# Binding a Bacteroidaceae DUF1036 protein, side chain by side chain

The binder covers a surface of three parts: a helix bearing lysine and arginine, a glycine-rich loop with a phenylalanine at its center, and the face of some neighboring strands. They belong to our target, a DUF1036 domain-containing protein from Bacteroidaceae.

Target sequence: MKSTIIEGVEYKLTPIKKENKTVALFILTMPKNNSWNGKWTGEGNLYAYSQVAFRRGKPIYSNLKEGNFYYDFGDGWVANVEVRYVTPSESKKIMRKSKGFCGYTWMCDEIMKLGRIRTVTERRADNVQTT

The starting minibinder, 94 residues long: MSLDDLVKVLEKLKKLMKSKGVKNFAESLQEFIEIIKDDDIDPEKKKQYIIYSLKDIIMRLEFIVEFDDDFNKDDKKKLDETIDFFEEMIKELQ

Structure prediction before any mutation:
């Protein structure tokens, strides 16, 4: 513990503690110049989403770990979702840089529920689909 | 509820986000409004785009309500009501 003296009085200097990391931030990276319905629907390739990761000091999602999660669409496009635990202050800063809406928040749900993003093949096998 | 009602709610949300300095979100909301109003877009594809975009917006609003202290209690109450409206709109569109 550091201290200083001002006017003959000793003051103890307490280190500034980092805020607790209570937010899981999902940073979705997509290729630039993507379009939807033939129109430009976003700027750049960064989309950020957040979830409360901890309540009362306990993790809400037992499967959720930090890292990079990839989804191959099967046509040469690969999404990357980075999961990062941050403080609310850090998440607010990053979230305010996010632009556009991409419709891929389901990948965040997969990671939260399963701890990974299932492949196209696995999703078909797990959900008997008639589409 | 109508797409005109949705646009009115989005305009109010955009103004609130601008007033709080959430500029990129406000710009994204403006682009969304322009797409909703674009009569050249296939109606079924526009509907799908609206559903996906509203789900993204809800997730972002839930974060603001929980963690963003630049928004006061009254603002957060209005955002909760806005989330409810968007959820109902998604149900009607599906």
């Amino acid at each position: 513990m550091k201290s200083t003296i001002i006017e003959g009085v000793e003051y103890k200097l307490t280190p500034i503690k980092k805020e607790n990391k209570t937010v899981a931030l999902f940073i979705l990276t997509m290729p630039k110049n993507n379009s939807w319905n033939g129109k430009w629907t976003g700027e750049g390739n960064l989309y950020a989403y957040s979830q409360v990761a901890f309540r009362r000091g306990k993790p809400i999602y037992s499967n959720l770990k930090e890292g990079n999660f990839y989804y191959d669409f099967g046509d040469g496009w690969v999404a990357n979702v980075e999961v990062r635990y941050v403080t609310p202050s850090e998440s607010k800063k990053i979230m305010r840089k996010s632009k556009g809406f991409c419709g891929y928040t389901w990948m965040c749900d997969e990671i939260m529920k399963l701890g990974r993003i299932r492949t196209v093949t696995e999703r078909r096998a797990d959900n008997v689909q008639t589409t | 509820m109508s797409l005109d009602d949705l646009v009115k709610v989005l305009e109010k949300l955009k103004k609130l986000m601008k007033s709080k300095g959430v500029k990129n979100f406000a710009e994204s909301l403006q682009e969304f409004i322009e797409i909703i109003k674009d009569d050249d877009i296939d109606p079924e594809k526009k509907k799908q785009y609206i559903i996906y975009s509203l789900k993204d917006i809800i997730m972002r609003l839930e974060f603001i309500v929980e963690f963003d202290d630049d928004f006061n209690k009254d603002d957060k109450k209005k955002l909760d009501e806005t989330i409810d409206f968007f959820e109902e709109m998604i149900k009607e569109l599906q």

Every structure here is predicted, and every change in binding is computed from those structures rather than measured. Each design is made from, and compared with, the best one so far, which we call the parent sequence.

## 1. Aspartate 84 to glutamate

Our model suggests that mutating aspartate 84 to glutamate enhances recognition of the target. Neither side chain makes steady target contact from this site in helix 4. Elsewhere, binder Tyr49 and Tyr52 gain contacts with target Asn37 and Trp36, respectively, but nothing at the mutated site explains the improvement. Glu84 is carried forward.

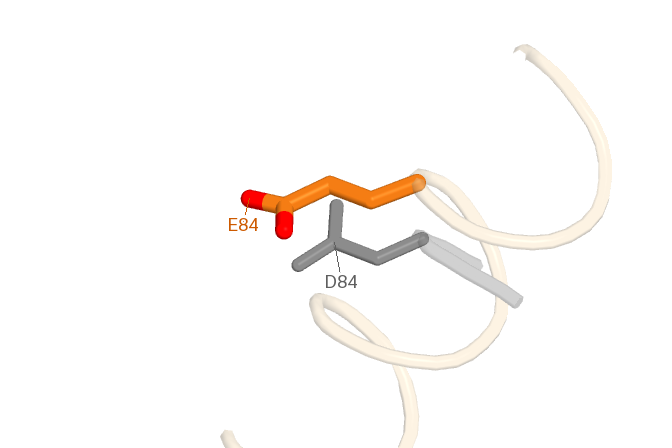
Aspartate 84 to glutamate, with the old side chain gray and the new one orange; target residues, blue in close-ups, are too distant to appear. These views use one predicted model apiece and draw its polar contacts as dashes; the text follows the consensus of the predictions, so the two can differ.

## 2. Isoleucine 57 to tyrosine, aspartate 70 to tyrosine

The predicted effect of changing both isoleucine 57 and aspartate 70 to tyrosine is highly detrimental. In the parent sequence, Ile57 in helix 3 rests against target Phe101, while the loop residue Asp70 forms salt bridges with target Lys92 and Arg96. The mutant cannot be placed reliably on the target, so crowding and lost charge pairing remain only possible causes.

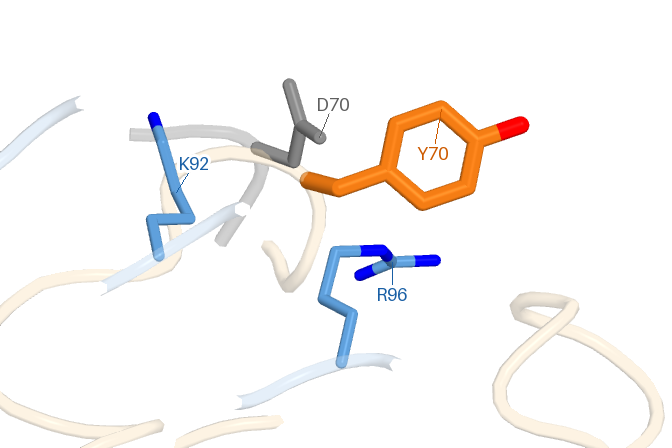
Aspartate 70 to tyrosine, with target Lys92 and Arg96.

## 3. Methionine 59 to glutamine

Set against the parent sequence, the methionine 59 to glutamine variant has far inferior predicted binding. Met59 reaches from helix 3 to target Phe26, Tyr49 and Thr105. Glutamine keeps only target Tyr49, adding a hydrogen bond to it, and three contacts elsewhere disappear. One polar bond seems a poor exchange for methionine's broader, largely nonpolar fit.

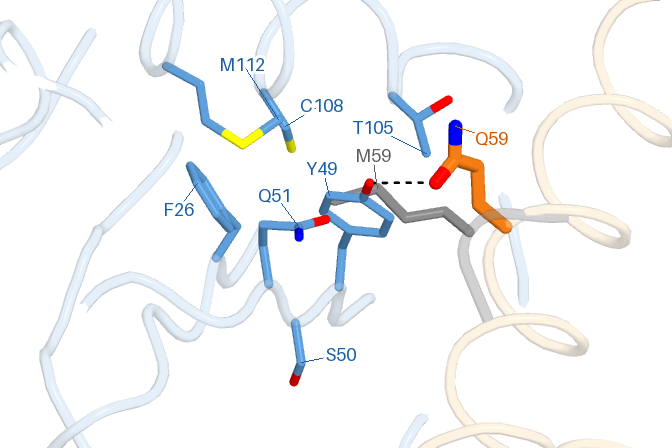
Methionine 59 to glutamine, among target residues including Phe26, Tyr49 and Thr105.

## 4. Aspartate 70 to phenylalanine

When aspartate 70 becomes phenylalanine, modelled binding suffers greatly. An uncharged ring cannot replace the salt bridges to target Lys92 and Arg96, and no trustworthy complex emerges. This time the mutation stands alone, so we can infer that the acid facing this positive patch matters.

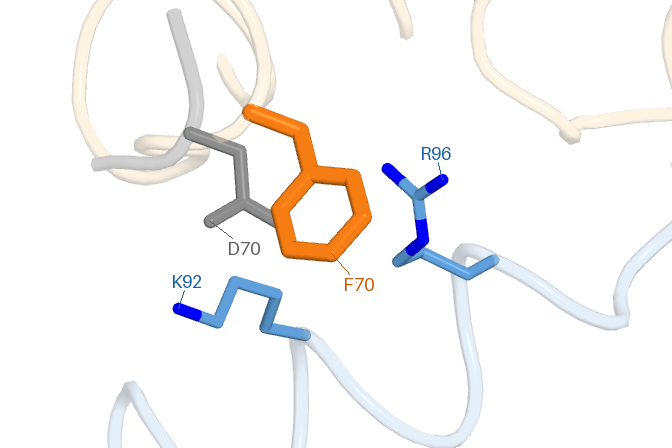
Aspartate 70 to phenylalanine, beside target Lys92 and Arg96.

## 5. Aspartate 68 to glycine

The binder with aspartate 68 changed to glycine is predicted to underperform the parent sequence by a wide margin. Asp68 shares a loop with Asp70 and also pairs with target Lys92 and Arg96. Without it, the binder's placement becomes uncertain. Glycine removes the charge and may also loosen the loop.

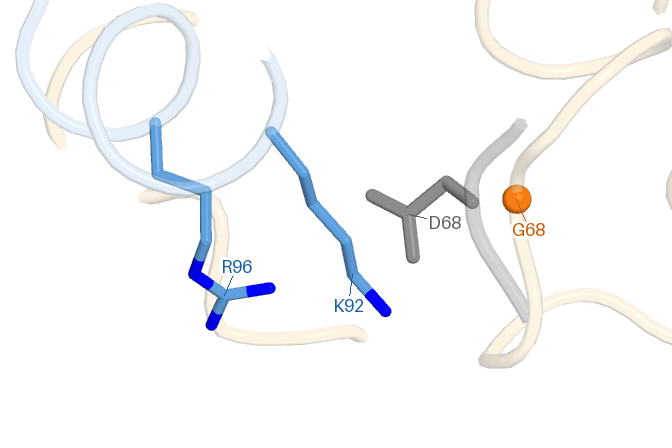
Aspartate 68 to glycine, with target Lys92 and Arg96.

## 6. Leucine 29 to tyrosine

Our model suggests that mutating leucine 29 to tyrosine severely hinders recognition. Leu29, in helix 2, only grazes target Phe101, whereas tyrosine lies against it. Other contacts come and go, and binder Glu27 loses its salt bridge to target Lys99. The larger ring may buy its local contact by disturbing the overall fit.

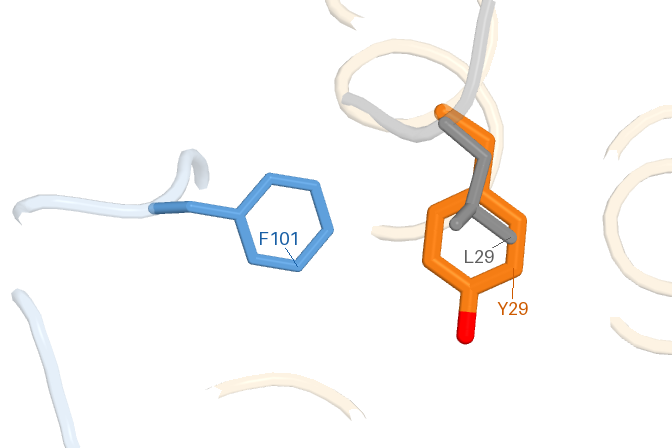
Leucine 29 to tyrosine, next to target Phe101.

## 7. Arginine 60 to histidine, glutamate 62 to leucine

The computed effect of arginine 60 to histidine with glutamate 62 to leucine is detrimental. Both lie in helix 3. Arg60 contacts target Tyr49 and Met95; histidine keeps Met95 but trades Tyr49 for Gly100. Position 62 has no stable partner before or after. The direct change is at 60, though the pair does not let us assign blame.

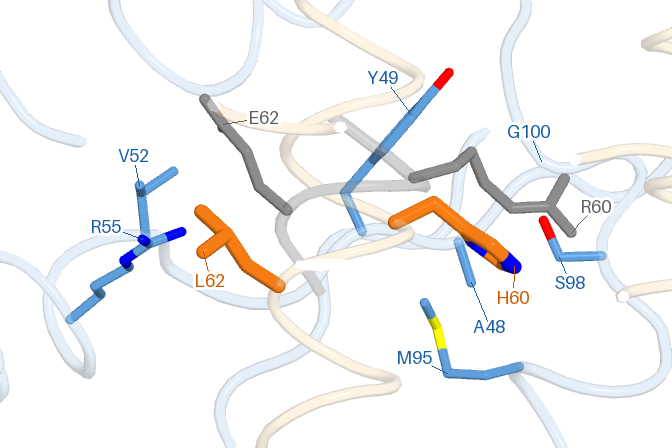
Arginine 60 to histidine and glutamate 62 to leucine, with target residues including Tyr49, Met95 and Gly100.

## 8. Tyrosine 52 to phenylalanine, phenylalanine 67 to tyrosine

Compared with the parent sequence, the variant combining tyrosine 52 to phenylalanine and phenylalanine 67 to tyrosine shows inferior predicted binding. In helix 3, Tyr52 touches target Trp36, Gly103 and Thr131; without its hydroxyl, it merely brushes Gly103. Binder Phe67 covers target Val23, Val52 and Pro88; with a hydroxyl added, it retains only Val23. Either loss could contribute, and the nonpolar patch plausibly prefers a plain ring.

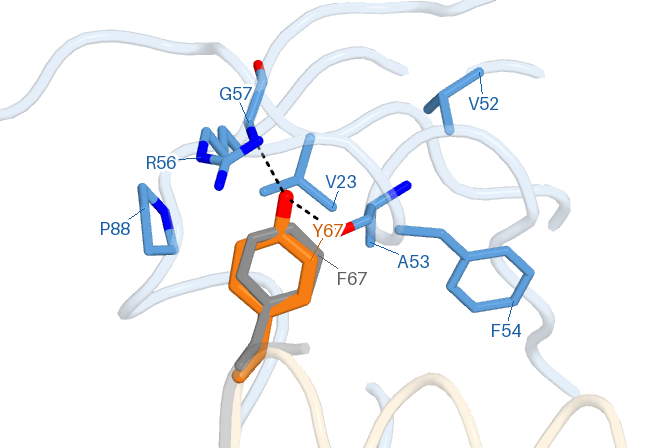
Phenylalanine 67 to tyrosine, with target residues including Val23, Val52 and Pro88.

## 9. Tyrosine 52 to arginine, methionine 59 to valine

With tyrosine 52 to arginine and methionine 59 to valine, predicted binding suffers badly. Arg52 hydrogen bonds to the backbone of target Gly103 and meets Trp106, but gives up Trp36 and Thr131. Val59 loses methionine's three partners and only skims target Ser50 and Gln51. Short, branched valine probably lacks the reach, although the two effects cannot be separated.

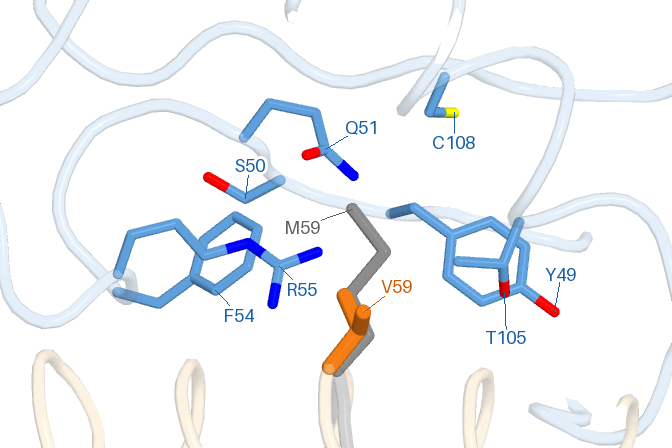
Methionine 59 to valine, with target residues including Tyr49, Ser50, Gln51 and Thr105.

## 10. Serine 28 to asparagine, arginine 60 to tyrosine

The binder with serine 28 to asparagine and arginine 60 to tyrosine is predicted to outbind the parent sequence. In helix 2, Ser28 hydrogen bonds to the backbone of target Gly100; asparagine instead bonds to that of both Lys99 and Phe101. Tyr60 keeps arginine's contact with target Met95, adds a hydrogen bond to its backbone, and exchanges target Tyr49 for Gly100. Binder Asp56 also gains a bond to the backbone of target Tyr104.

Exposed backbone offers polar groups to any side chain with the geometry to reach them, which may explain the joint gain. Both mutations enter the parent sequence.

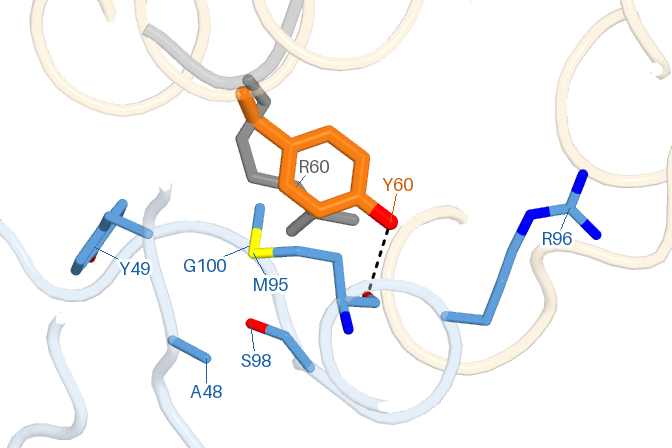
Arginine 60 to tyrosine, with target residues including Tyr49, Met95 and Gly100.

## 11. Aspartate 68 to tyrosine, aspartate 70 to glutamine

Our model suggests that aspartate 68 to tyrosine, together with aspartate 70 to glutamine, strongly hinders recognition. Both loop acids pair with target Lys92 and Arg96, and replacing them leaves no dependable bound structure. The new side chains can form hydrogen bonds, but polarity alone appears no substitute for negative charge.

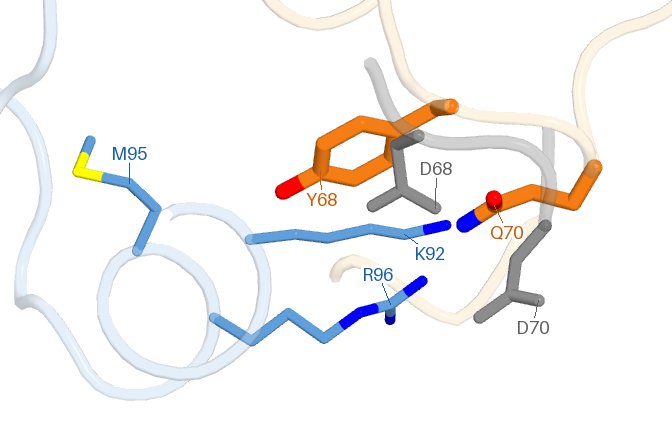
Aspartate 68 to tyrosine and aspartate 70 to glutamine, with target Lys92, Met95 and Arg96.

## 12. Methionine 59 to proline

The effect of methionine 59 to proline on modelled binding is very unfavorable. Met59 lies against target Tyr49 and Thr105, while proline scarcely reaches Gln51. Proline also lacks the amide hydrogen used in helical hydrogen bonding, so it may distort helix 3 as well.

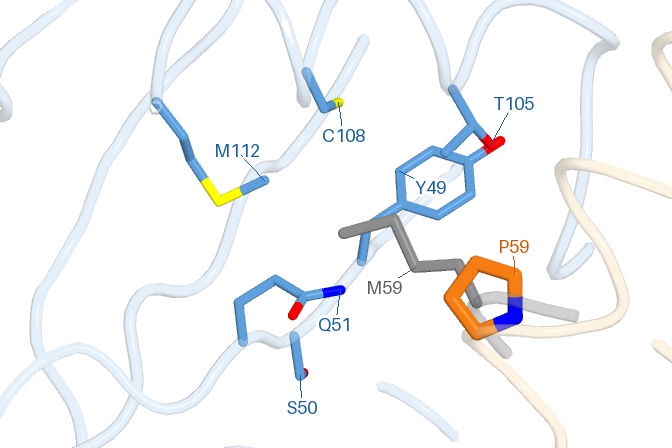
Methionine 59 to proline, with target residues including Tyr49, Gln51 and Thr105.

## 13. Asparagine 24 to proline, glutamate 62 to leucine

Set against the parent sequence, the variant with asparagine 24 to proline and glutamate 62 to leucine has about the same predicted binding. Pro24 loses asparagine's hydrogen bond to the backbone of target Lys97 but rests on Lys97 and Lys99. It sits at the start of helix 2, where proline is generally easier to accommodate than mid-helix.

Leu62 finds new partners in target Ala53 and Arg56, while binder Met59 loses target Thr105 and binder Phe67 loses target Val23. Gains and losses may cancel, and the parent sequence stays.

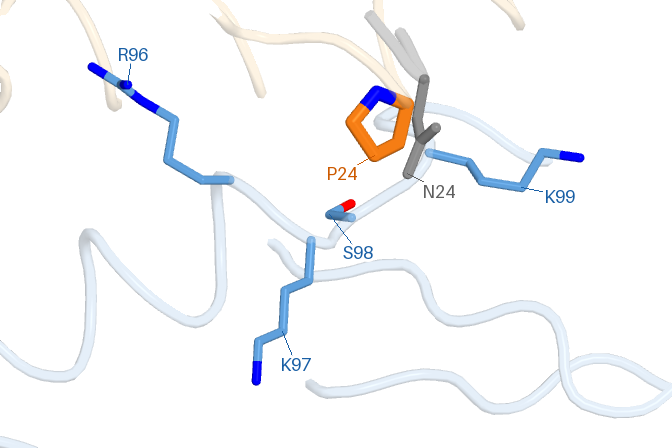
Asparagine 24 to proline, beside target Arg96, Lys97, Ser98 and Lys99.

## 14. Asparagine 24 to proline, phenylalanine 63 to glycine

With asparagine 24 to proline and phenylalanine 63 to glycine, predicted binding improves. Pro24 again trades a hydrogen bond for packing against target Lys97, and binder Phe25 now makes a backbone-to-backbone hydrogen bond with target Ser98. In helix 3, Phe63 contacts target Ser50, Ser91, Lys92 and Met95, whereas glycine hardly meets Ser50 and Met95.

Since Pro24 brings no net gain in design 13, removing the ring may let the binder settle differently, but neither mutation is tested alone. Both are carried forward.

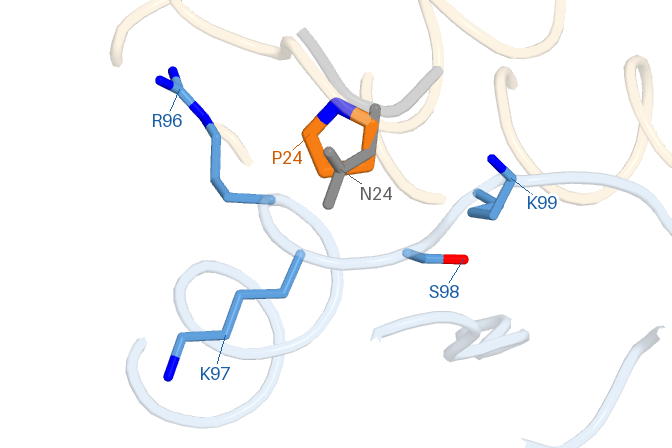
Asparagine 24 to proline, with the target stretch from Arg96 to Lys99.

## 15. Asparagine 28 to glutamate, methionine 59 to tyrosine

The binder with asparagine 28 to glutamate and methionine 59 to tyrosine is expected to fall far short of the parent sequence. Glu28 gains a salt bridge to target Lys32 but loses both backbone hydrogen bonds. Tyr59 bonds to target Asp109 and touches Gln51, yet loses Phe26. Binder Phe25 also loses its bond to target Ser98. The new polar contacts apparently do not repay these losses.

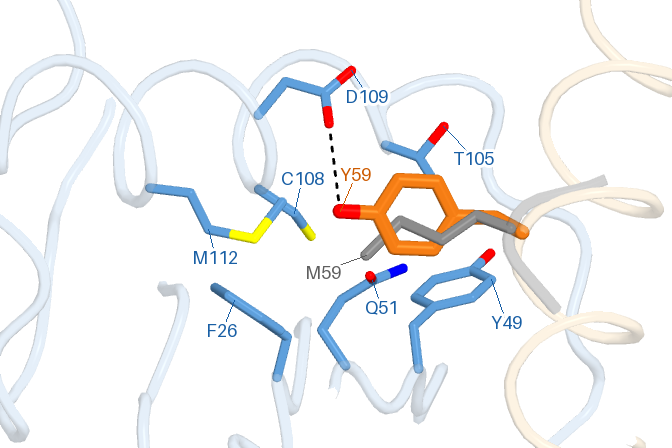
Methionine 59 to tyrosine, with target residues including Phe26, Tyr49 and Asp109.

## 16. Isoleucine 57 to phenylalanine

Our model suggests that mutating isoleucine 57 to phenylalanine greatly hinders recognition. Either side chain contacts target Phe101. However, binder Phe25 and Asn28 lose, respectively, packing and a hydrogen bond with that residue, and Phe25 loses its bond to target Ser98. The extra bulk probably crowds a site that is already filled.

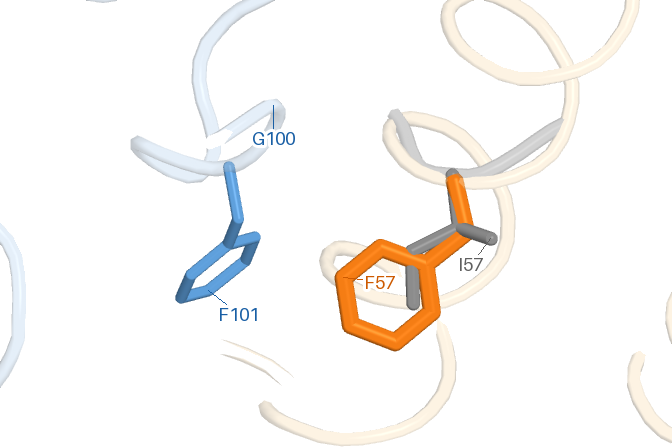
Isoleucine 57 to phenylalanine, beside target Gly100 and Phe101.

## 17. Glycine 63 to asparagine, phenylalanine 71 to tyrosine

The predicted effect of glycine 63 to asparagine with phenylalanine 71 to tyrosine is strongly detrimental. Asn63 turns a glancing contact with target Ser50 into a hydrogen bond, while loop position 71 only grazes target Arg96 with either ring. Binder Phe25 loses its bond to target Ser98, and binder Met59 and Tyr60 lose target Cys108 and Tyr49, respectively. A side chain at 63 may prevent the fit that glycine allows, though Tyr71 could contribute.

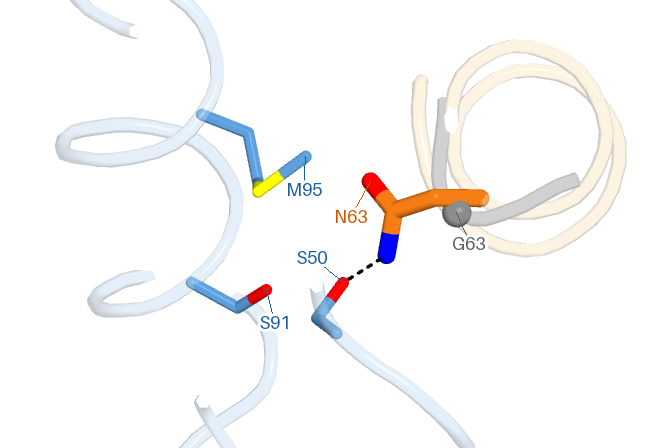
Glycine 63 to asparagine, with target Ser50, Ser91 and Met95.

## 18. Asparagine 28 to glutamine, glycine 63 to methionine

Beside the parent sequence, the variant with asparagine 28 to glutamine and glycine 63 to methionine is far inferior in computed binding. Gln28, one methylene longer, still touches target Lys99 and Phe101 but bonds to neither backbone. Met63 makes fuller contact with target Ser50 and Met95, while binder Phe25 again loses its bond to target Ser98. Added packing seems not to compensate for lost backbone bonds.

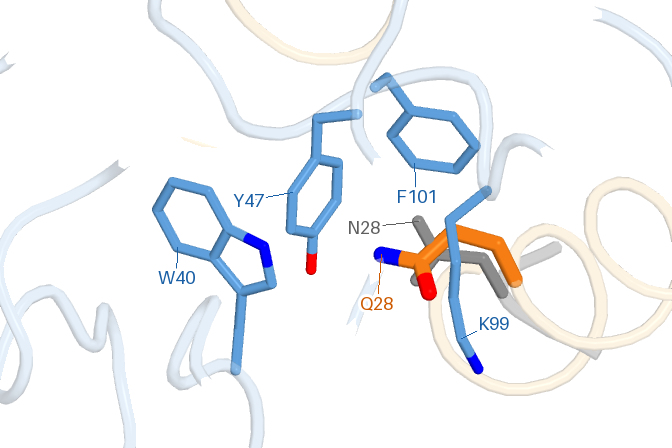
Asparagine 28 to glutamine, with target Trp40, Tyr47, Lys99 and Phe101.

## 19. Tyrosine 60 to valine, aspartate 70 to glutamate

When tyrosine 60 becomes valine and aspartate 70 becomes glutamate, predicted binding suffers heavily. Val60 still touches target Tyr49, Met95 and Gly100, but loses Ser98 and the hydrogen bond to Met95. Glu70 pairs with target Lys92 but no longer with Arg96. Either loss may be responsible; notice that keeping a charge need not keep its salt bridges.

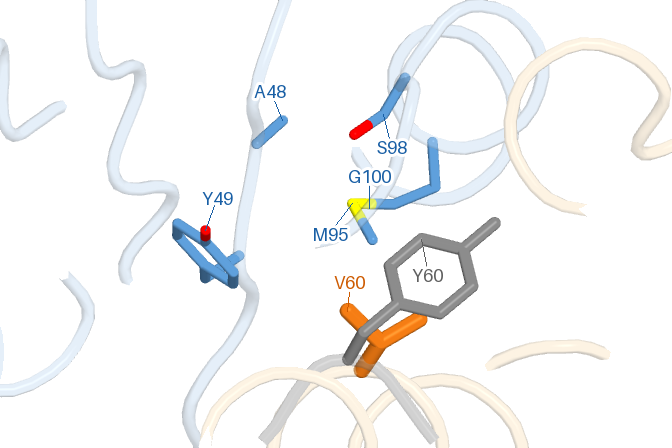
Tyrosine 60 to valine, with target residues including Tyr49, Met95 and Ser98.

## What this target wants from a binder

Design 14 is the best overall, with a confidently modelled interface and far better predicted binding than the start. Its new residues are Pro24, Asn28, Tyr60, Gly63 and Glu84.

Its sequence: MSLDDLVKVLEKLKKLMKSKGVKPFAENLQEFIEIIKDDDIDPEKKKQYIIYSLKDIIMYLEGIVEFDDDFNKDDKKKLDETIEFFEEMIKELQ

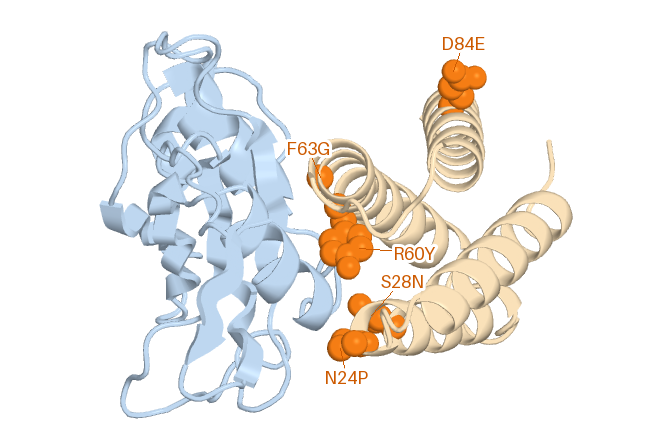
The whole final complex, with the target pale blue, the binder pale orange and side chains that differ from the start as orange spheres.

Opposite target Lys92 and Arg96, the predictions favor an acidic binder loop, with aspartate at 68 and 70. Around target Phe101, they favor the binder's existing nonpolar cluster of Phe25, Leu29, Phe32 and Ile57. Along the target backbone from Met95 to Thr105, they favor well-placed hydrogen bonds from binder Asn28, Asp56 and Tyr60 and the backbone of Phe25. The roles of Phe25, Phe32 and Asp56 are inferred from contacts alone.

Against the strands, the preferred binder residues are flexible, nonpolar Met59 and aromatic Phe67. Pro24 and Gly63 are favored as a pair, and Glu84 for reasons that remain unclear.

The predictions argue against neutralizing the acidic loop, placing aromatic rings at 29 or 57, or replacing Met59. On the evidence of paired mutations, they also discourage lengthening Asn28 or restoring a side chain at 63. A new local contact seldom appears worth a lost hydrogen bond to the backbone of the target's glycine-rich loop.